# Changing a nanobody against an EfeO-type cupredoxin-like domain

The target is an EfeO-type cupredoxin-like domain-containing protein from the Terrabacteria group.

Target sequence: MEETAENVAFTQTSLTAPAGQGFAIQFANKDSGTQHNIEIKKPDGSDAFKGEIFAGPGERTYSVPPLAAGTYPFVCTVHPTSMMGTLTVK

Starting nanobody, numbered sequentially along the chain: DVQLVESGGGLVQAGGSLRVSCAASGRTLSTATVGWFRQAPGKEREFVAAISWFFGNTYYADSVKGRFTISRDSAKNTVYLQMNSLKPEDTAVYYCAAGELLDPRRVYSEDFYDYWGQGTQVTVSS

Computed backbone of the complex, before any changes:
């Protein structure tokens, strides 16, 4: 699946993944000189996954381990008030 | 499905305070955004405040900043709007709304929200 950070925002705020299967996120950071990542939270507040933080422009492939079915908030660790979305695992 | 029921509306004198509540039932709100909108007679419905459920980020219309506070209670699956220093121009039907997504740029727009309550009347007398 793909995600992009641009203008200190995620271009996709709703992502879907299959339950019980690991998946890859192709993450593009288009913000030159600005650090971004993807951090996926479990509903209880703990981390399900935390991607490498890196400055744009560039790309990273995040390998997310299998997740149980449910809804998972995700955020940029560096910009947690302006960059967020929802991962639906089903 | 998410069902929203507002309560706590009523008549209050100018300068007074009132708290309205939005109780949600059905699915959990762990990734939701919950907002309050209001509509005065003969006017368009306008944004008042919103909160992202999981992260707790709050958003306010300029007209209510410093007077209104939005909050949530996870145990009761309820969102509150505390309205202080009320003015006659705050008189309106207050609607609770919920959207399934988290997007800080879209919380101000009605079309971001998927579920709406019936509204509760707030009347501020001079």
């Amino acid at each position: 699946m793909e995600e992009t950070a641009e203008n200190v925002a995620f271009t996709q705020t709703s992502l879907t993944a299959p339950a019980g299967q690991g998946f890859a996120i192709q993450f593009a950071n288009k913000d030159s000189g600005t650090q971004h990542n993807i951090e996926i939270k479990k509903p209880d507040g703990s981390d399900a996954f935390k991607g490498e933080i890196f400055a744009g422009p560039g790309e990273r492939t995040y390998s997310v381990p299998p997740l149980a079915a449910g809804t998972y908030p995700f955020v940029c660790t560096v910009h947690p008030t302006s960059m967020m979305g929802t991962l639906t695992v089903k | 499905d998410v069902q929203l029921v507002e309560s706590g509306g009523g008549l209050v004198q100018a300068g007074g305070s009132l708290r309205v509540s939005c109780a949600a039932s059905g699915r959990t709100l762990s990734t939701a955004t919950v907002g309050w909108f209001r509509q005065a007679p003969g006017k368009e419905r306008e944004f008042v405040a919103a909160i992202s459920w999981f992260f707790g980020n709050t958003y306010y219309a300029d007209s209510v900043k410093g007077r209104f506070t939005i909050s949530r209670d996870s145990a009761k699956n309820t969102v509150y709007l505390q309205m202080n220093s009320l003015k006659p121009e705050d008189t309106a039907v207050y609607y609770c709304a919920a959207g399934e997504l988290l997007d800080p740029r879209r919380v101000y727009s009605e079309d971001f929200y998927d579920y709406w309550g019936q509204g509760t009347q707030v009347t501020v007398s001079s």

All structures and binding outcomes here are computed predictions, and none is a measurement.

## Step 1: L102I

Q: Binder L102, in CDR3, rests against target P73, M84 and G85. Would L102I tighten or loosen the grip on the target?

A: Neither, the prediction suggests, so the starting design remains the current lead. I102 keeps the same partners and adds a backbone hydrogen bond to target T86. Elsewhere, binder T31 and R105 gain hydrogen bonds to target T71 and the F10 backbone, respectively. Binder L101 reaches target T86, while binder P104 leaves target S82. These extra contacts bring no clear benefit.

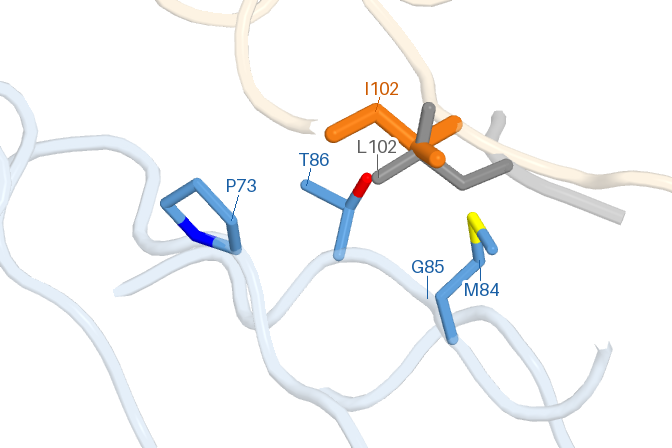
L102I beside target P73, M84, G85 and T86, with the old side chain gray, the new one orange and target residues blue. Only one of the repeated predictions is pictured each time, with dashes for its possible hydrogen bonds; the discussion ignores those that don't recur across predictions.

## Step 2: F54H

Q: Binder F54, in CDR2, lies against target K41, P43, G45 and P73. Is F54H expected to improve, impair or maintain binding?

A: It likely impairs binding and is dropped. H54 cannot be placed reliably. Histidine keeps a flat ring but is smaller and more polar, which probably suits this proline-lined patch less well.

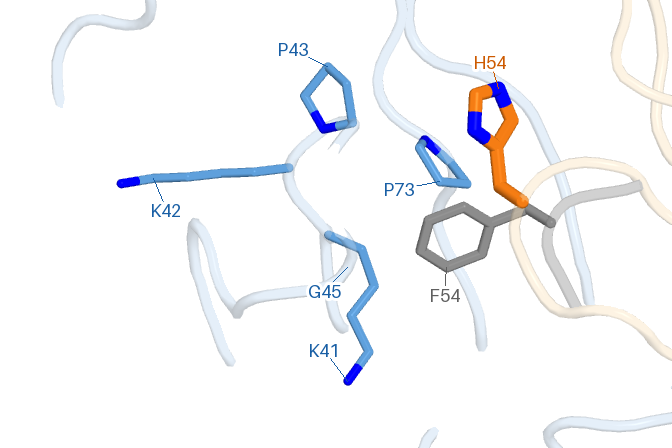
F54H with target K41, K42, P43, G45 and P73.

## Step 3: S30W/F54W

Q: Binder S30, in CDR1, only grazes target T71 and P73, while binder F54 covers target K41, P43, G45 and P73. Does S30W/F54W confer improved recognition of the target?

A: No, predicted recognition worsens, and neither change is kept. The positions of both tryptophans are uncertain. Their bulk may crowd the interface, but the loss cannot be assigned to either one.

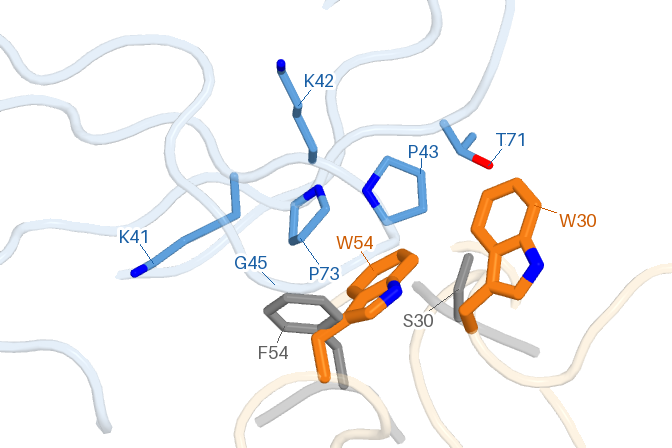
S30W/F54W with target K41, P43, G45, T71 and P73.

## Step 4: T31Y

Q: Binder T31, in CDR1, sits against target strand residues T71, P73 and T86. Is the interaction likely to be reinforced by T31Y?

A: No, it is predicted to be undermined, so T31 stays. The model gives Y31 no dependable position. A long aromatic side chain may be hard to accommodate where compact threonine sits in the current lead.

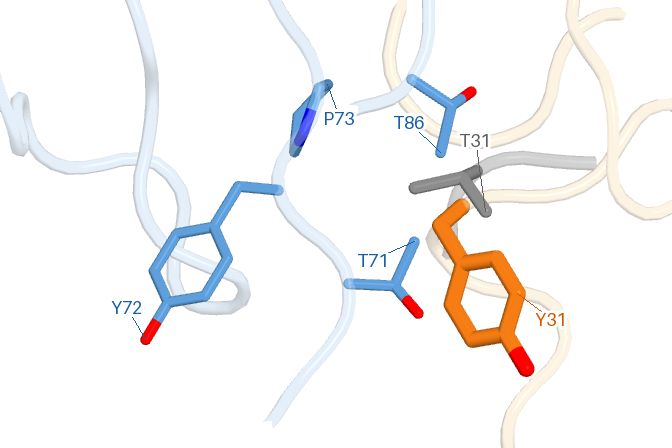
T31Y with target T71, Y72, P73 and T86.

## Step 5: F54Q

Q: Would F54Q, replacing the binder ring that meets target K41, P43, G45 and P73, tighten or loosen the grip?

A: Loosen it, by prediction, and F54 is retained. Where Q54 would lie is unclear. A flexible, polar amide probably cannot replace the broad nonpolar face that phenylalanine offers to the target's prolines.

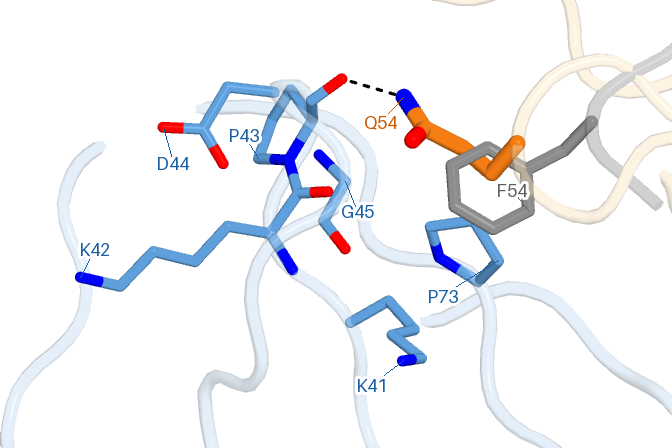
F54Q with target K41 through G45 and P73.

## Step 6: T31I

Q: T31I puts a larger, nonpolar branched side chain where binder T31 meets target T71, P73 and T86. Does it improve, impair or maintain binding?

A: It is expected to impair binding and is set aside. I31 has no trustworthy placement. Either the added bulk or the loss of threonine's hydroxyl could be responsible.

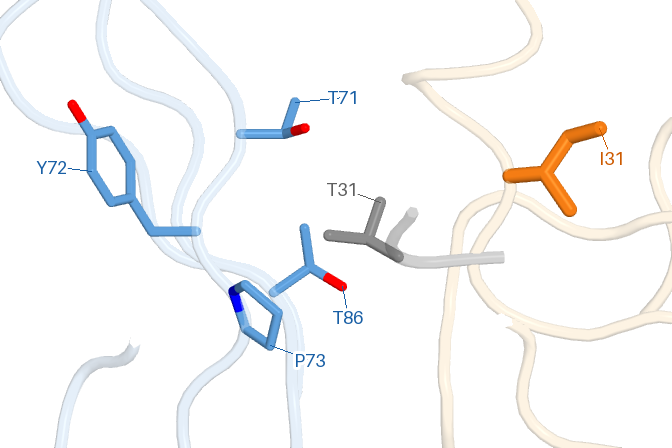
T31I overlaid on the earlier design's pose, with target T71, Y72, P73 and T86.

## Step 7: T31V

Q: T31V nearly preserves the shape of binder T31 against target T71, P73 and T86, exchanging its hydroxyl for a methyl group. Does it improve recognition?

A: No, computed recognition worsens, and T31 stays. The contacts of V31 are uncertain. Because size hardly changes, the hydroxyl seems to matter. It could form a hydrogen bond to target T71, as step 1 suggests, although the current lead does not show that bond.

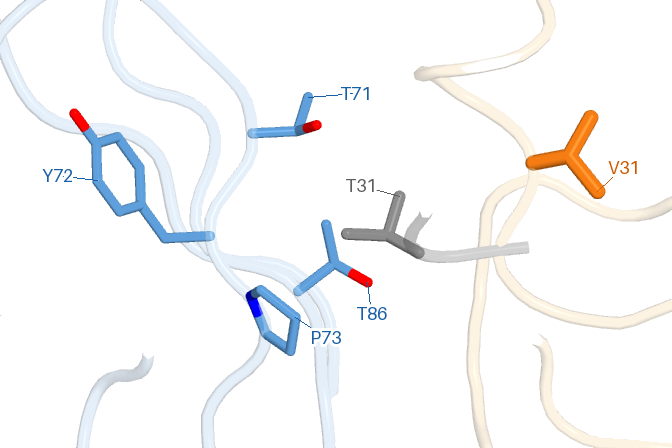
T31V overlaid on the earlier design's pose, with target T71, Y72, P73 and T86.

## Step 8: F55L

Q: Binder F55, in CDR2, covers target P73, V75 and M84, a nonpolar patch on the strands. Is F55L likely to reinforce the interaction?

A: No, it undermines the modelled interaction and is dropped. L55 cannot be located with confidence. Leucine is also hydrophobic, so this patch may need the reach and flatness of a ring as well.

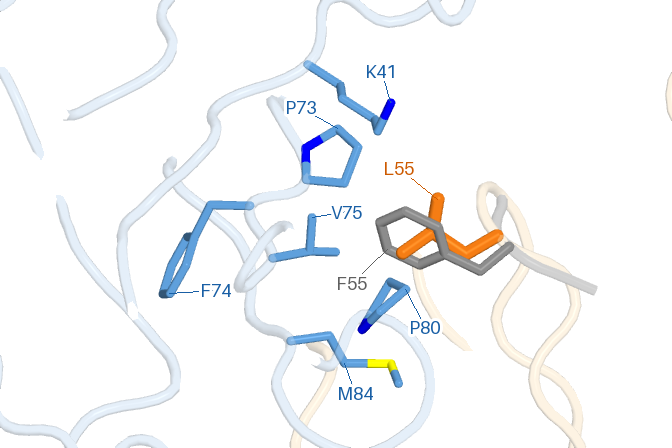
F55L with target K41, P73, F74, V75, P80 and M84.

## Step 9: T31V/L101K

Q: Binder T31 contacts target T71, P73 and T86, and binder L101, in CDR3, leans on target S14. Would T31V/L101K tighten or loosen the grip?

A: The predicted grip loosens, and the current lead stands. Neither new residue has a reliable position. T31V is already unfavorable alone, so this shows only that L101K does not rescue it.

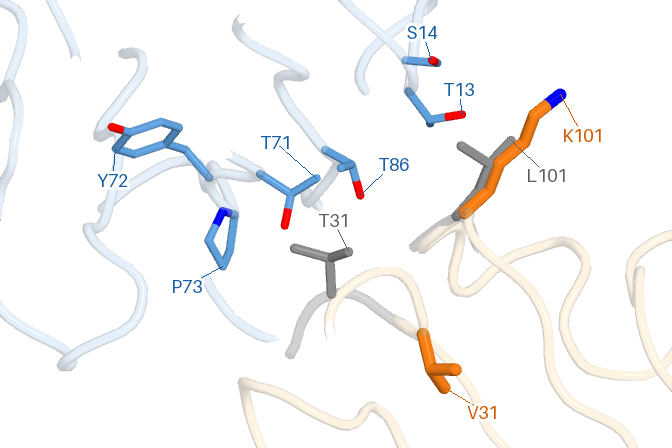
T31V/L101K overlaid on the earlier design's pose, with target T13, S14, T71, P73 and T86.

## Step 10: N57D/L101F

Q: Binder N57, in CDR2, touches target loop residue T81, and binder L101 touches target S14. Does N57D/L101F improve, impair or maintain binding?

A: It impairs predicted binding, and both changes are discarded. The model leaves their contacts unresolved. A new negative charge at binder position 57 or a bulkier ring at 101 could each carry a cost, and this step cannot separate them.

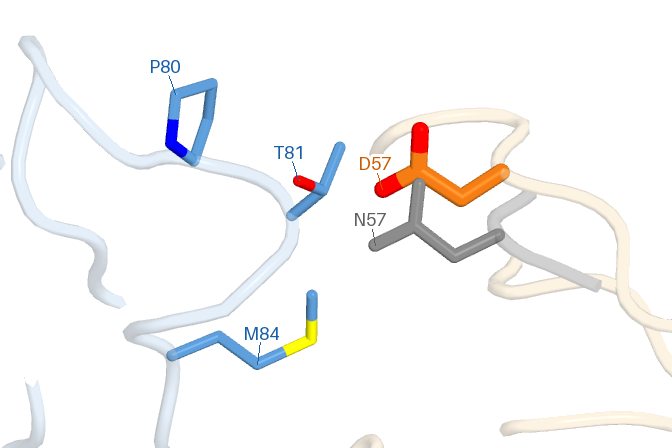
N57D with target P80, T81 and M84.

## Step 11: S52F/L102I

Q: Binder S52, in CDR2, makes no consistent target contact, while binder L102 meets target P73, M84 and G85. Does S52F/L102I confer improved recognition?

A: Yes, predicted recognition improves, and this variant becomes the current lead. F52 settles against target M84. I102 keeps leucine's partners and adds a backbone hydrogen bond to target T86. Binder N57 trades its packing against target T81 for a hydrogen bond to that residue's backbone. Binder L101 gains target T86, and binder P104 loses target S82 and M84.

L102I alone makes little difference in step 1, so S52F probably supplies the gain, by itself or together with I102. Aromatic rings generally pair well with methionine's polarizable, sulfur-containing side chain.

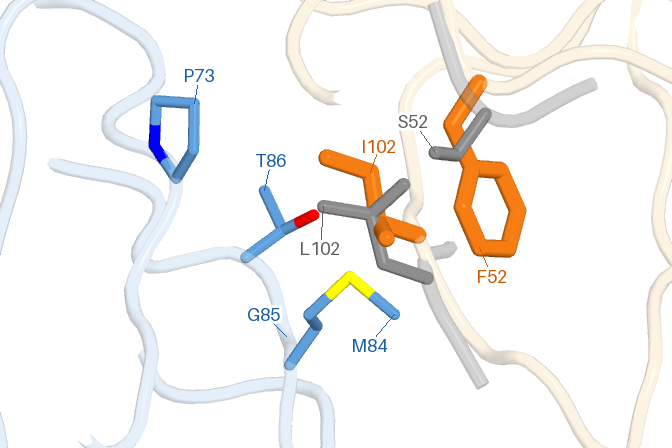
S52F/L102I with target P73, M84, G85 and T86.

## Step 12: S30K

Q: In the current lead, binder S30 just brushes target loop residue P43. Is the interaction likely to be reinforced by S30K?

A: Yes, it is predicted to be reinforced, and S30K is carried forward. K30 now rests against target P43. Proline has no charge to pair with, so the benefit plausibly comes from lysine's long hydrocarbon stem reaching a surface that serine hardly can.

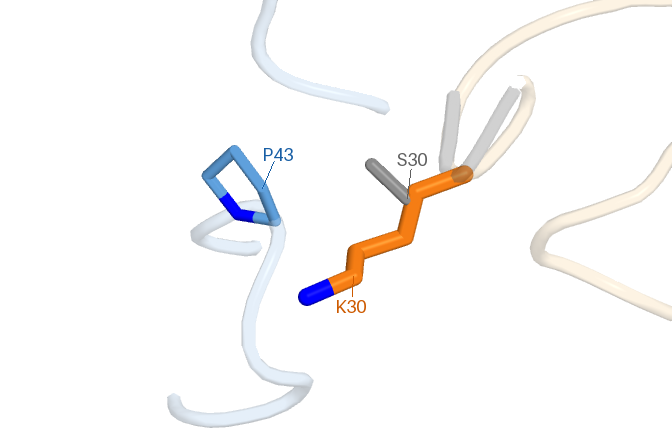
S30K with target P43.

## Step 13: W53F

Q: Binder W53 lies between F52 and F54 in CDR2 and has no lasting contact with the target. Would W53F tighten or loosen the grip?

A: Tighten it, according to the prediction, so W53F joins the current lead. F53 makes no steady target contact either, although binder L101 regains target S14. The contacts do not readily explain the gain. A smaller ring might help the neighboring loops settle.

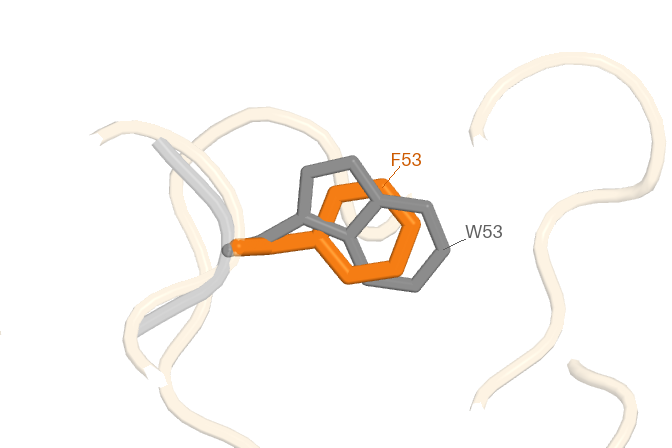
W53F, with no target residue close enough to be drawn.

## Step 14: T28S

Q: Binder T28, in CDR1, has no regular partner on the target. Does T28S improve, impair or maintain binding?

A: It is expected to maintain binding, and the current lead keeps T28. S28 also stays out of steady contact, so the missing methyl group probably matters little.

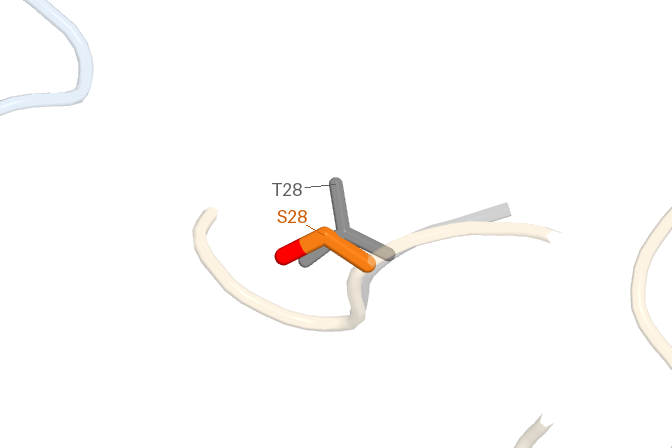
T28S, with no target residue near enough to appear.

## Step 15: F54Q

Q: Binder F54, now next to F52 and F53, still contacts target K41, P43, G45 and P73. Does F54Q improve recognition in this setting?

A: No, predicted recognition worsens sharply, and F54 stays. As in step 5, Q54 has no dependable placement. The changes adopted since then apparently cannot make up for losing this ring.

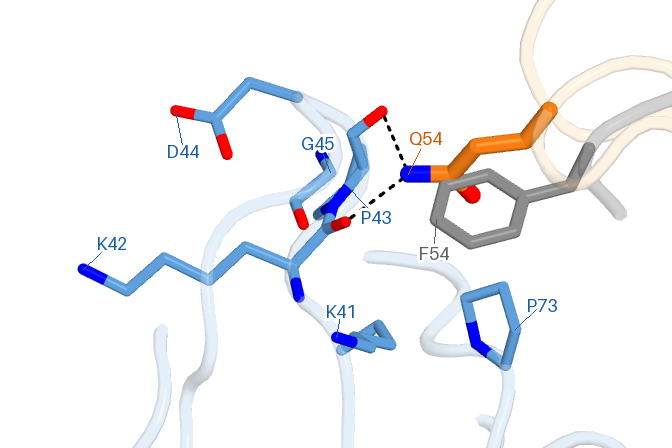
F54Q with target K41, K42, P43, D44, G45 and P73.

## Step 16: I102V

Q: Binder I102 presses against target P73, M84 and G85, with a backbone hydrogen bond to target T86. Is I102V likely to reinforce the interaction?

A: No, the computed interaction is greatly undermined, so I102 is retained. V102 keeps target M84, G85 and the hydrogen bond, but loses P73. Both leucine and isoleucine reach that proline, which suggests that valine, one carbon smaller, is too short to fill the site.

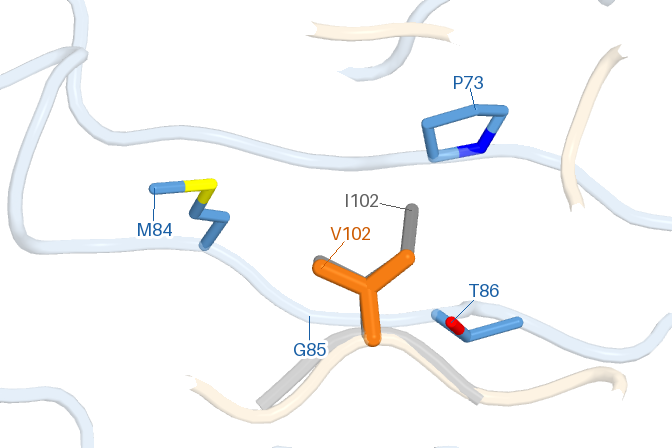
I102V with target P73, M84, G85 and T86.

## Step 17: T31F/Y59A

Q: Binder T31 now lies against target P43 and P73, while binder Y59, in CDR2, skims target T81 and M84. Would T31F/Y59A tighten or loosen the grip?

A: Loosen it, the model predicts, and neither change is kept. F31 holds target P43 and P73 and adds T71, while A59 has no steady contact. Binder K30 trades packing against target P43 for a hydrogen bond to its backbone. Binder N57 gains contact with target T81 and a hydrogen bond to the target P80 backbone, and binder L101 loses target S14. The cost could come from either change, and the new contacts do not offset it.

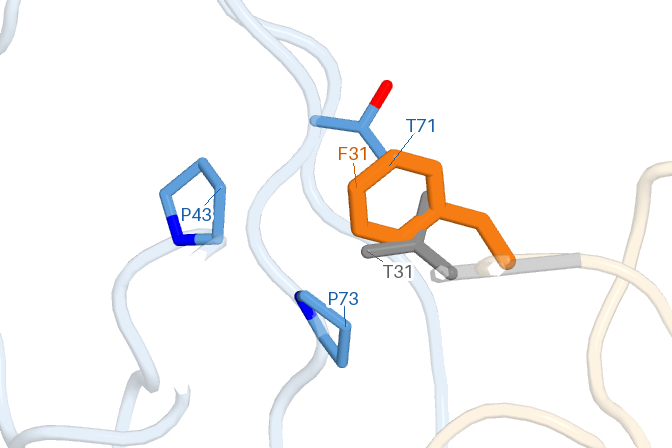
T31F with target P43, T71 and P73.

## Step 18: L101R

Q: Binder L101 nestles against target S14 and T86. Does L101R improve, impair or maintain binding?

A: It is predicted to impair binding, so L101 stays. R101 makes only glancing contact with the same residues. Long, charged arginine may favor solvent over the surface that compact leucine covers.

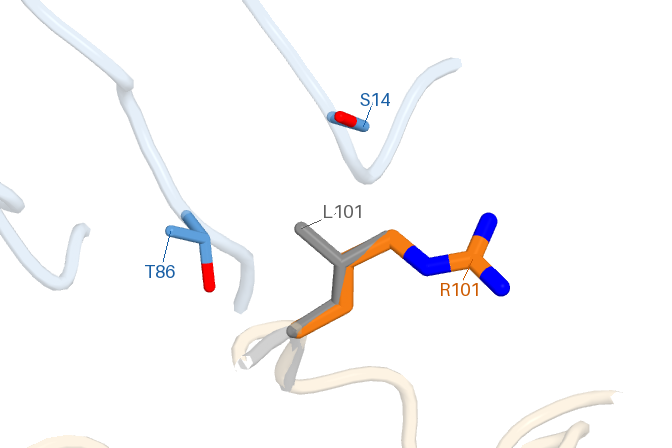
L101R with target S14 and T86.

## The resulting design: S30K/S52F/W53F/L102I

The best design overall is the lead reached in step 13, and it is predicted to bind far better than the starting nanobody.

Final sequence: DVQLVESGGGLVQAGGSLRVSCAASGRTLKTATVGWFRQAPGKEREFVAAIFFFFGNTYYADSVKGRFTISRDSAKNTVYLQMNSLKPEDTAVYYCAAGELIDPRRVYSEDFYDYWGQGTQVTVSS

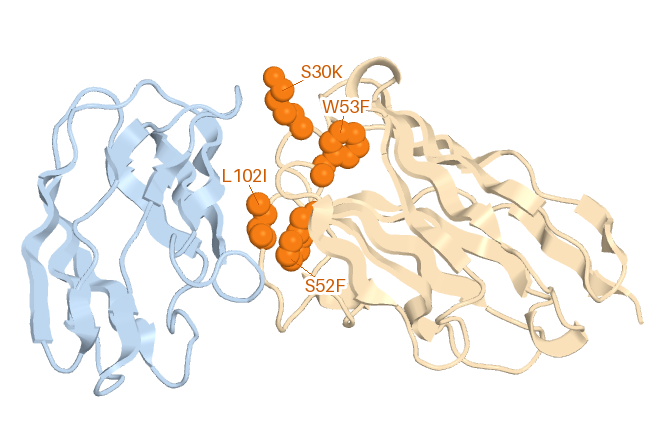
The whole final complex, with the target pale blue, the binder pale orange and the side chains that differ from the start as orange spheres.

## What this target wants from a binder

The predictions favor close, largely nonpolar packing over target P73, V75, M84 and G85 and the nearby loop around P43. The final interface is modelled with confidence, and CDR2 supplies its aromatic rings. Binder F54 covers target K41, P43, G45 and P73, binder F55 covers target P73, V75 and M84, and binder F52 joins N57 against target M84. Phenylalanine is also preferred to tryptophan at binder position 53, apparently for indirect reasons.

In CDR3, the predictions favor aliphatic side chains of sufficient length. Binder I102 reaches target P73 while making a backbone hydrogen bond to target T86, and binder L101 covers target S14 and T86. Binder D103 adds a hydrogen bond to target T13, though no step tests its importance. In CDR1, the favored residues are a long lysine at position 30, reaching target P43, and a small, hydroxyl-bearing threonine at 31.

The predictions argue against polar replacements for binder F54, leucine at 55, arginine at 101, and valine, isoleucine or tyrosine at 31. The largest predicted losses come from F54Q and I102V in the final design, so the ring at 54 and the reach of 102 are the features to protect most carefully.